# Nanobody changes at a tryptophan-lined site on phosphoheptose isomerase

A tryptophan is the most distinctive residue at this site on phosphoheptose isomerase from Candidatus Roizmanbacteria. It sits in a loop beside largely nonpolar strands, with helices adding both greasy and polar side chains. The binder is a nanobody, numbered sequentially along its chain. All structures and outcomes here come from computation, not measurement.

Target: MQLVEKQIHELGFIVKEKNDTRPWGVYFTFQINSLPAFINEFYHHLDIDTTTTSLSPKLLIIDPGHRLSWQYHNRRVNIWKVIAGEVAIPMNWTDREMPGLHYYPGEVVTIPSGMRHRLTALDTWAIIAEIWQHTDPHNLSNEEDIIRLSDDYGRAGTS

Starting nanobody: QVQLQESGGGLVQAGGSLRLSCAASGGTLFIFGMGWFRQAPGKEREFVAASEVSGDSTYYADSVRGRFTISRDNAKNTVYLEMNSLKPEDTAVYYCAAGFEIDLGGDVERSVLFWGQGTQVTVSS

The two are predicted to dock like this:
């Protein structure tokens, strides 16, 4: 992780939070003034509206064979870009988890508010750029907006 | 996006030599090692050799130690595999690999983030 942090700093991203306590891996959040550089680095081919929508940039690093909870959130849209590794991302509007499609580096997946989803790193490390697109400017999404339906690490029903 | 381009494969007689090259383009974020894997027909892909970016450490599979040499040109983001004393059992598709961490004490393939398209090496007797 020290080499990852060095590269983040060299790109001009200002880390707001590093969280290495998650059982599936590590995430970074960045200060909002890093958002233009973050979009230019990972999302430069997309028309992401930075002027009328509150956005929060994040980087996820998932350990091989690990996965996030089967979850949804009510106050944000997630825009995921696969930077490295192969991932599976099951998605459903209902609580029933079905097998997910596989995604590869360079692919972008948009997860609407309320969509049940999970992120699984397959045989290798996976690295995901994530933008939280907040849907309520007067009540921004946060980590407590996560509703976990099932979890490999005993966190189901928590945030 | 990181892209890996191999070159230098081909047909060679047993006892001969080849040099493979792999150039990384599209940025080098989260790449801390580069190396080579190979896959013979009907077999699982296996580790061949790797070189760390931040140090001069090199690693080899036992089956190639002493015959193959990995080297790196950091200015060109390029890794090379010098293959000498080639045997028919070296016949395989050789894949360039770039990884998050090259740890030979663990599962090296799980550290690979990016793969090349592969280049065929055929060693005739």
């Amino acid at each position: 992780m020290q080499l990852v942090e060095k590269q983040i700093h060299e790109l001009g991203f200002i880390v707001k939070e590093k969280n290495d306590t998650r059982p599936w891996g590590v995430y970074f959040t960045f200060q909002i003034n890093s958002l233009p550089a973050f979009i230019n680095e990972f999302y430069h081919h997309l028309d992401i509206d930075t002027t009328t929508t509150s956005l929060s940039p994040k980087l996820l690093i998932i350990d091989p064979g690990h996965r996030l909870s089967w979850q949804y959130h009510n106050r944000r849209v997630n825009i995921w870009k696969v930077i490295a590794g192969e991932v599976a991302i099951p998605m459903n509007w209902t609580d029933r988890e079905m097998p997910g499609l596989h995604y590869y580096p360079g692919e972008v997946v948009t997860i609407p508010s309320g969509m049940r989803h999970r992120l699984t790193a397959l045989d290798t490390w996976a690295i995901i750029a994530e933008i939280w697109q907040h849907t309520d400017p007067h009540n921004l999404s946060n980590e407590e907006d996560i509703i976990r339906l099932s979890d490999d690490y005993g966190r189901a029903g928590t945030s | 996006q990181v892209q890996l381009q191999e070159s230098g494969g081909g047909l060679v007689q047993a006892g001969g030599s080849l040099r493979l090259s792999c150039a990384a383009s599209g940025g080098t974020l989260f790449i801390f090692g580069m190396g080579w894997f190979r896959q013979a027909p009907g077999k699982e892909r296996e580790f061949v050799a790797a070189s760390e970016v931040s140090g001069d450490s090199t690693y080899y599979a036992d089956s190639v130690r002493g015959r193959f040499t990995i080297s790196r040109d950091n200015a060109k983001n390029t890794v090379y595999l010098e293959m000498n004393s080639l045997k028919p059992e070296d016949t395989a598709v050789y894949y360039c690999a770039a990884g998050f961490e090259i740890d030979l004490g663990g599962d090296v393939e799980r550290s690979v983030l990016f793969w090349g398209q592969g280049t065929q090496v055929t060693v005739s007797s």

At the outset, the binder's CDR1 residues Leu29, Phe30 and Phe32 lie along the target's first helix, with Phe30 also reaching the strands. In CDR3, Phe100 and Leu113 flank the target's Trp125. Each variant is built on the running best and compared with it.

## L29V + F30Y + F100L

L29V + F30Y + F100L is a predicted loss, with no reliable pose. The binder's original Leu29 touches the target's Gln7, Leu11, Glu41 and Phe42, while both phenylalanines rest on nonpolar patches. Shrinking two side chains and adding a hydroxyl to the third may spoil that fit, but their effects cannot be separated.

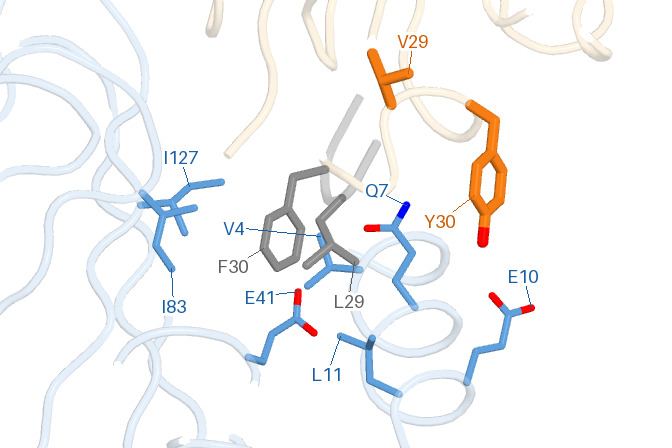
F30Y and L29V laid onto the earlier pose near target Val4, Gln7, Leu11 and Ile83, with old side chains gray, new ones orange and target residues blue. Here and below, any dashes link polar atoms that lie close in one sampled model; the text counts only contacts that most of the models share.

## F30W + F32I + F100L

F30W + F32I + F100L is predicted to be damaging. The binder's Phe30 normally fits against target Val4, Leu59, Ile83 and Ile127, where tryptophan may be too bulky. The other two changes remove aromatic rings from the interface, and the model cannot place this variant with confidence.

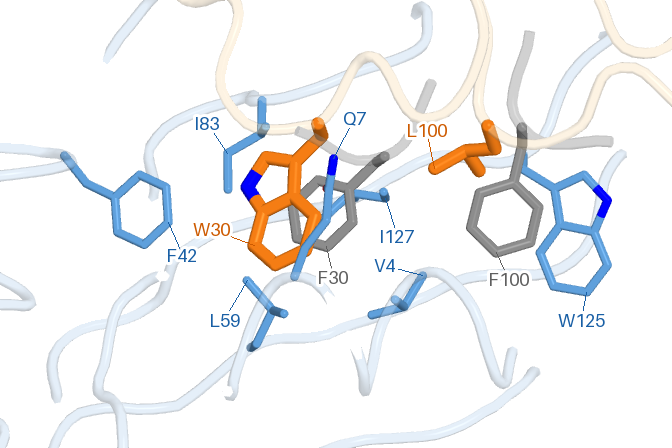
F30W and F100L among target Val4, Leu59, Ile83, Trp125 and Ile127.

## R110K + S111D

With R110K + S111D, the modelled interaction gets weaker. In the starting binder, Arg110 leans on target Pro64 and Ser111 grazes Trp125. The pair keeps a positive charge and adds a negative one, but without a dependable pose the cause is unclear.

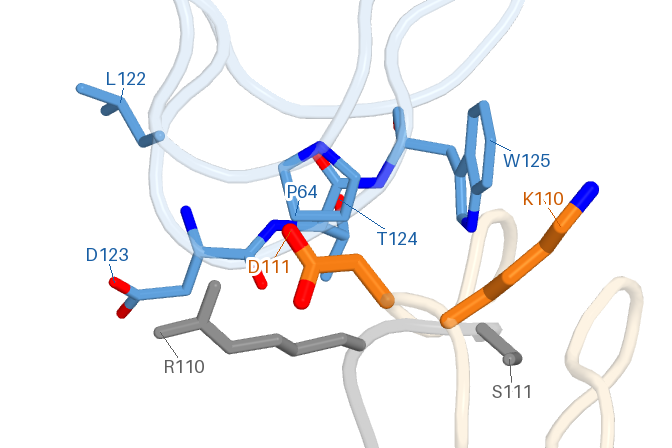
R110K and S111D laid onto the earlier pose beside target Pro64, Asp123 and Trp125.

## T28S

The T28S variant is expected to be a weaker binder, and its placement is uncertain. The binder's Thr28 only brushes target Gln7, so contacts hardly explain the cost of losing a methyl group.

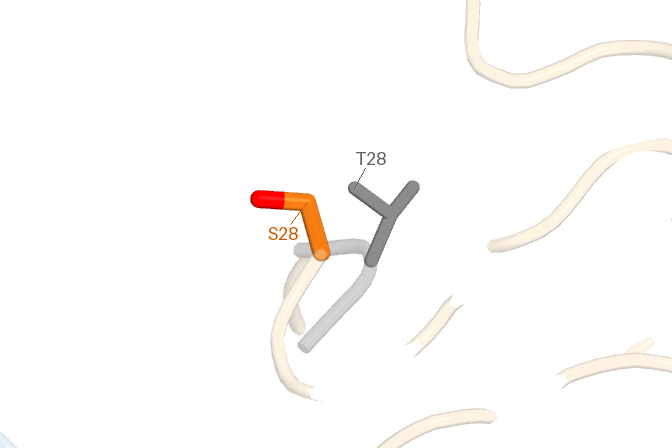
T28S, with no target residue close enough to draw.

## G105D

G105D gives a predicted loss and no trustworthy pose. The binder's Gly105 has no steady target contact. Aspartate could restrict CDR3, though such sensitivity to a remote change may simply mean the starting pose is fragile.

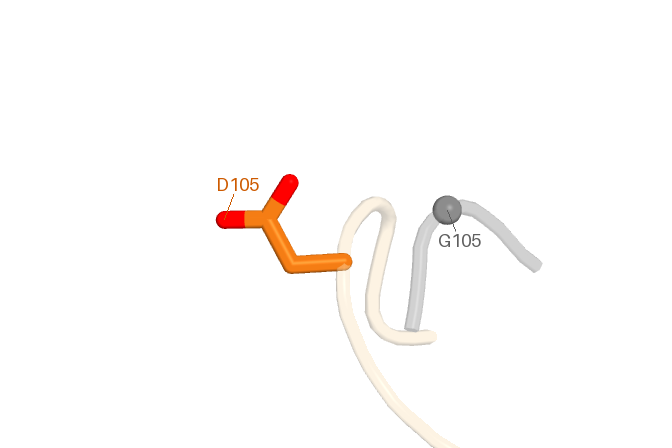
G105D laid onto the earlier pose, with no target residue close enough to draw.

## F30I + F32W

F30I + F32W is predicted to be damaging, again leaving the pose unresolved. A branched side chain replaces the binder ring that reaches the target's strands, and a larger ring replaces the one against target Leu3, Val4 and Gln7. Either could fit poorly.

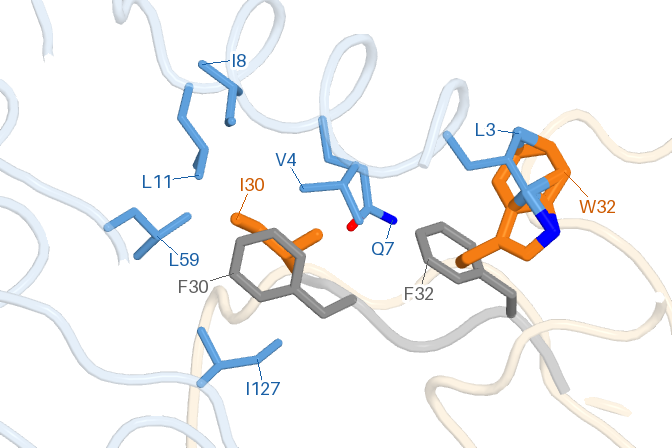
F30I and F32W near target Leu3, Val4, Gln7, Leu59 and Ile127.

## G33Y + I102L + R110K

G33Y + I102L + R110K brings a predicted gain and becomes the running best. Binder positions 33 and 102 make no steady target contact before or after, and Lys110 rests on target Pro64 as arginine did. Better support for the loops is conceivable, but the contacts offer no explanation, and no single change can take the credit.

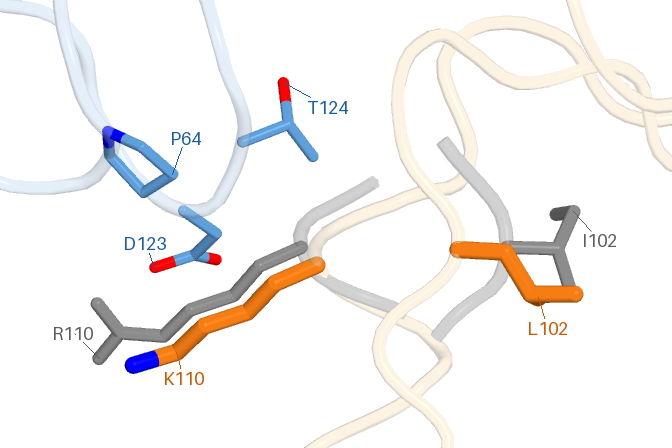
R110K and I102L, with target Pro64, Asp123 and Thr124.

## F32D

F32D is predicted to be advantageous and is carried forward. The binder's Asp32 keeps target Leu3 but gives up Val4 and Gln7, and Phe100 loses target Ile127. Meanwhile, binder Glu101 gains a hydrogen bond to the backbone of target Met1. That bond may offset the lost packing, so the benefit could be indirect.

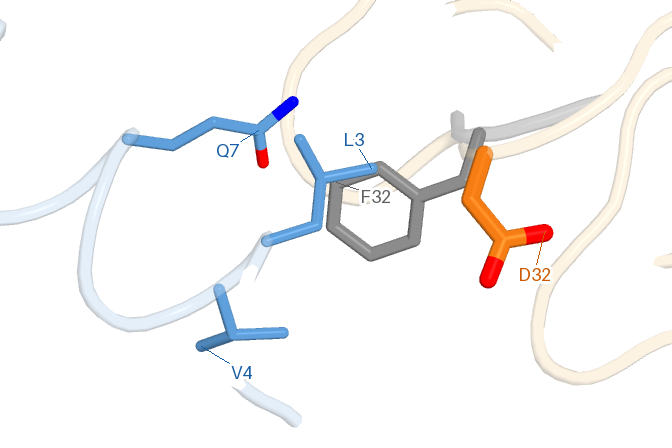
F32D beside target Leu3, Val4 and Gln7.

## I31L + S111D

I31L + S111D produces a large predicted loss, with no convincing pose. The binder's Ile31 only skims target Leu3 and Gln7, and Ser111 only skims Trp125. Such light contacts do not explain the drop, although altered branching at position 31 might disturb CDR1.

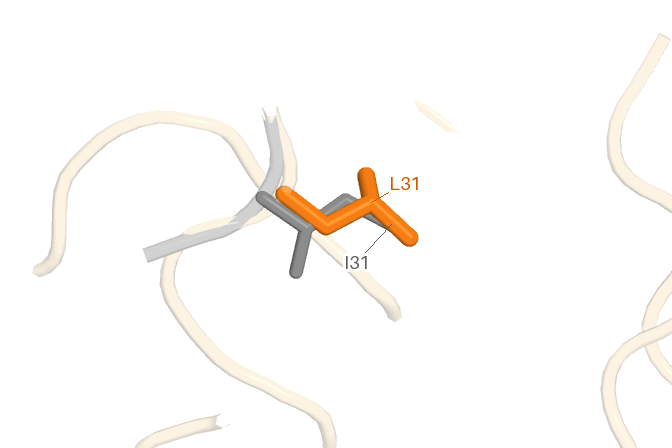
I31L, with no target residue close enough to draw.

## L29S

With L29S, the modelled interaction gets stronger, making this the running best. The binder's Leu29 had pressed against target Gln7, Leu11 and Phe42, whereas serine just brushes Ile83, Ala84 and Ile127. Binder Thr28 now meets target Leu11 and hydrogen bonds to Glu41, and binder Gln1 touches target Gly106. The smaller residue seems to let CDR1 settle differently.

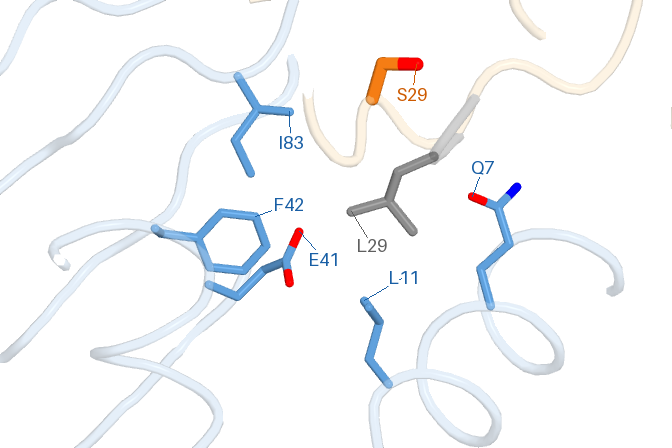
L29S near target Gln7, Leu11, Glu41, Phe42 and Ile83.

## D32F

The reversion D32F is a predicted loss, so Asp32 stays. The restored ring adds target Val4 and Gln7 to Leu3, binder Phe100 regains target Ile127, and binder Ser29 hydrogen bonds to target Glu41. However, the new contacts of binder Thr28 and Gln1 disappear, which may outweigh the recovered packing.

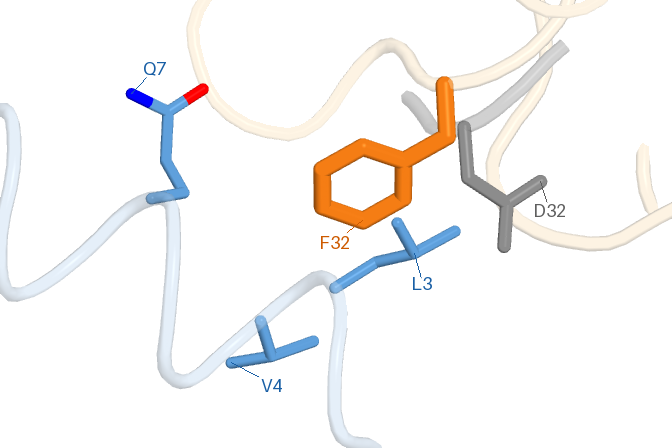
D32F beside target Leu3, Val4 and Gln7.

## D32F + G99L

D32F + G99L is expected to give a stronger binder, and both changes are kept. As before, Phe32 covers target Leu3, Val4 and Gln7, Ser29 bonds to target Glu41, Phe100 regains target Ile127, and Thr28 loses its contacts. This time, binder Glu101 also hydrogen bonds to target Trp125.

Because D32F alone is unfavorable, G99L makes the difference. Leu99 has no steady target contact, so it may work by stiffening or supporting the base of CDR3.

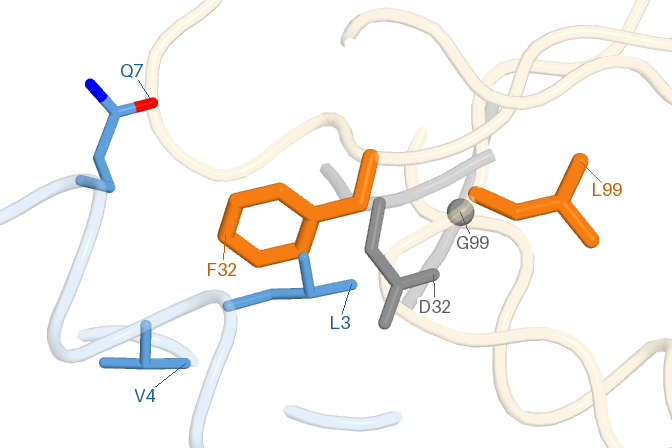
D32F and G99L, with target Leu3, Val4 and Gln7.

## F30M + S111G

F30M + S111G is predicted to be severely damaging. The binder's Met30 retains target Val4, Gln7 and Ile127, along with the backbone hydrogen bond to Gln7, but loses Phe42, Leu59 and Ile83. A slim, flexible chain probably fills this space less well than a ring. Gly111 grazes target Trp125 as serine did, though its flexibility could also contribute.

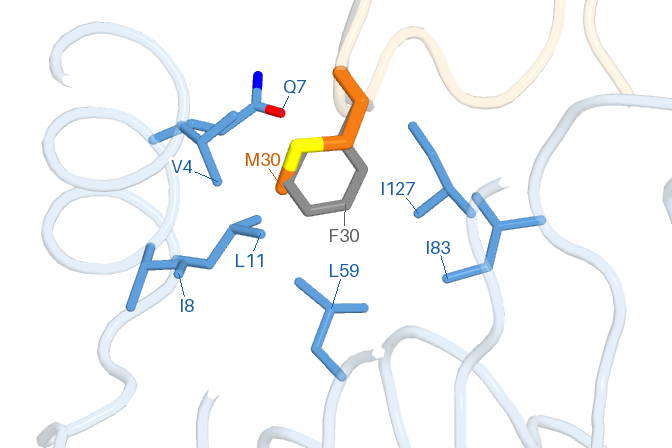
F30M among target Val4, Gln7, Leu59, Ile83 and Ile127.

## L113A + F114H

With L113A + F114H, the modelled interaction gets much weaker. The binder's Leu113 had covered target Ala84 and Trp125, but alanine reaches only Pro105. Phe114 had covered target Ala84 and Pro105, while histidine makes no steady contact.

The pose shifts: binder Phe100 trades target Val4 and Ile61 for Ala84, Phe32 loses target Gln7, and Ser29 and Phe30 pick up target Leu11. The original hydrophobic pair probably helps hold the whole binder in register.

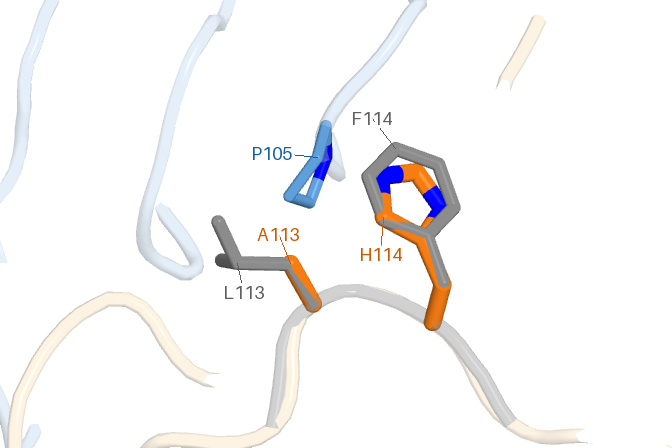
L113A and F114H near target Pro105, with the old binder laid onto the new pose.

## S111D

S111D alone is a predicted gain and joins the running best. Where the binder's serine only brushed target Trp125, aspartate forms a hydrogen bond, and binder Glu101 gives up its own. A carboxylate suits the NH of a tryptophan ring and may be better placed at position 111. The earlier losses involving S111D came with other changes and in different backgrounds, so they do not isolate its effect.

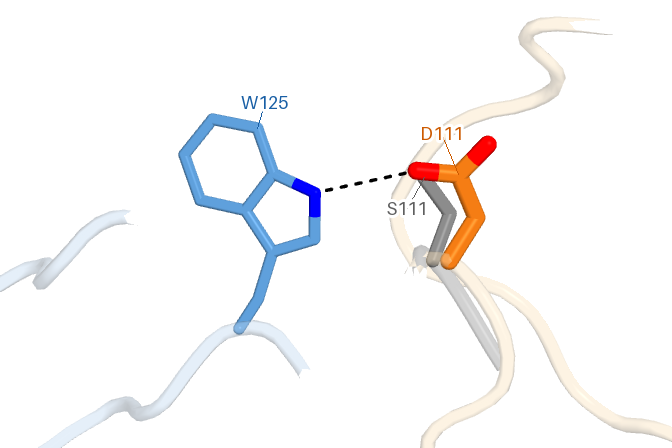
S111D beside target Trp125.

## V53T + G105D + D107N

V53T + G105D + D107N is predicted to be tolerated, with no clear benefit, so it is not carried forward. None of these binder positions, in CDR2 or CDR3, steadily touches the target before or after. Glycine is evidently not essential at position 105 in this setting.

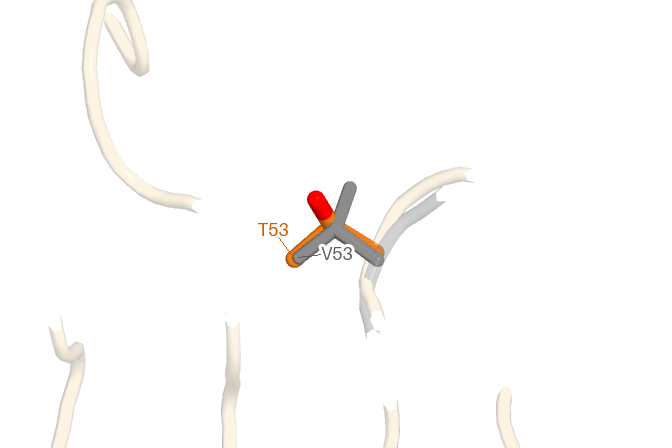
V53T, with no target residue close enough to draw.

## F100Q

The F100Q variant is expected to be a far weaker binder and has no reliable pose. The binder's Phe100 links target Val4, Ile61, Trp125 and Ile127. A polar amide is presumably a poor substitute for a broad ring on this nonpolar surface.

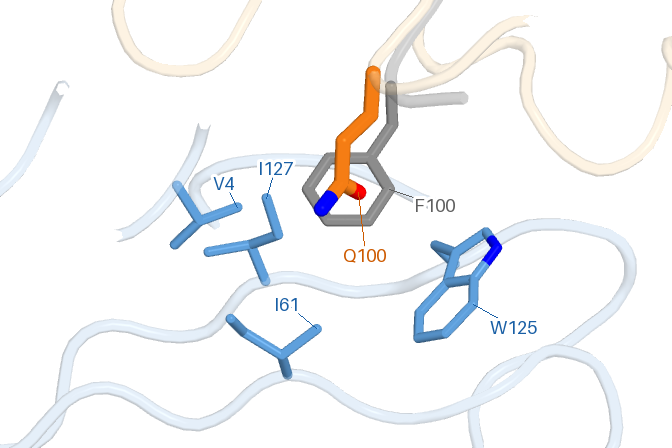
F100Q among target Val4, Ile61, Trp125 and Ile127.

## The overall best design

The best design carries L29S + G33Y + G99L + I102L + R110K + S111D, with position 32 back at phenylalanine. It is expected to be a much stronger binder than the start, and its interface is modelled with confidence.

Final nanobody: QVQLQESGGGLVQAGGSLRLSCAASGGTSFIFYMGWFRQAPGKEREFVAASEVSGDSTYYADSVRGRFTISRDNAKNTVYLEMNSLKPEDTAVYYCAALFELDLGGDVEKDVLFWGQGTQVTVSS

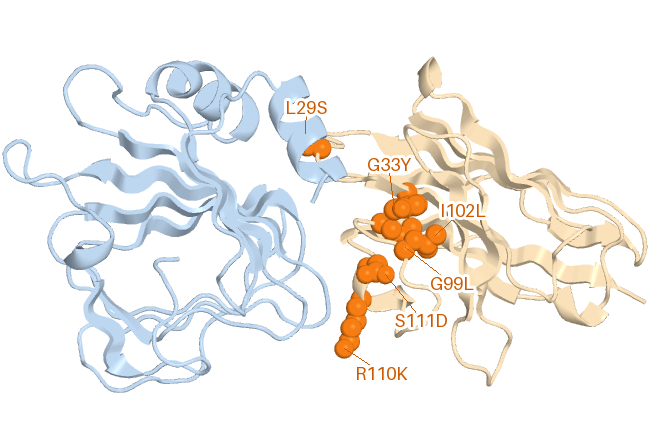
The final complex, with the target pale blue, the binder pale orange and side chains that differ from the start as orange spheres.

## What this target wants

The predictions favor phenylalanine at binder positions 30 and 100. Phe30 spans the target's first helix and strand residues Leu59, Ile83 and Ile127, while Phe100 connects that helix to Ile61 and Trp125. Binder Leu113 and Phe114 extend the nonpolar cover over target Trp125, Ala84 and Pro105. Position 32 depends on context, with phenylalanine favored in the design that also carries Leu99.

Around this core, the models favor short polar side chains: binder Ser29 for target Glu41, and binder Asp111 for target Trp125. Binder Lys110 rests on target Pro64 and makes a backbone-to-backbone hydrogen bond with Trp125. Leu99 appears to help without touching the target.

The predictions argue against a polar residue at position 100 and against making the 113 and 114 pair smaller and more polar. Replacing Phe30 also looks risky, since every variant that does so is a predicted loss, although each carries other changes too.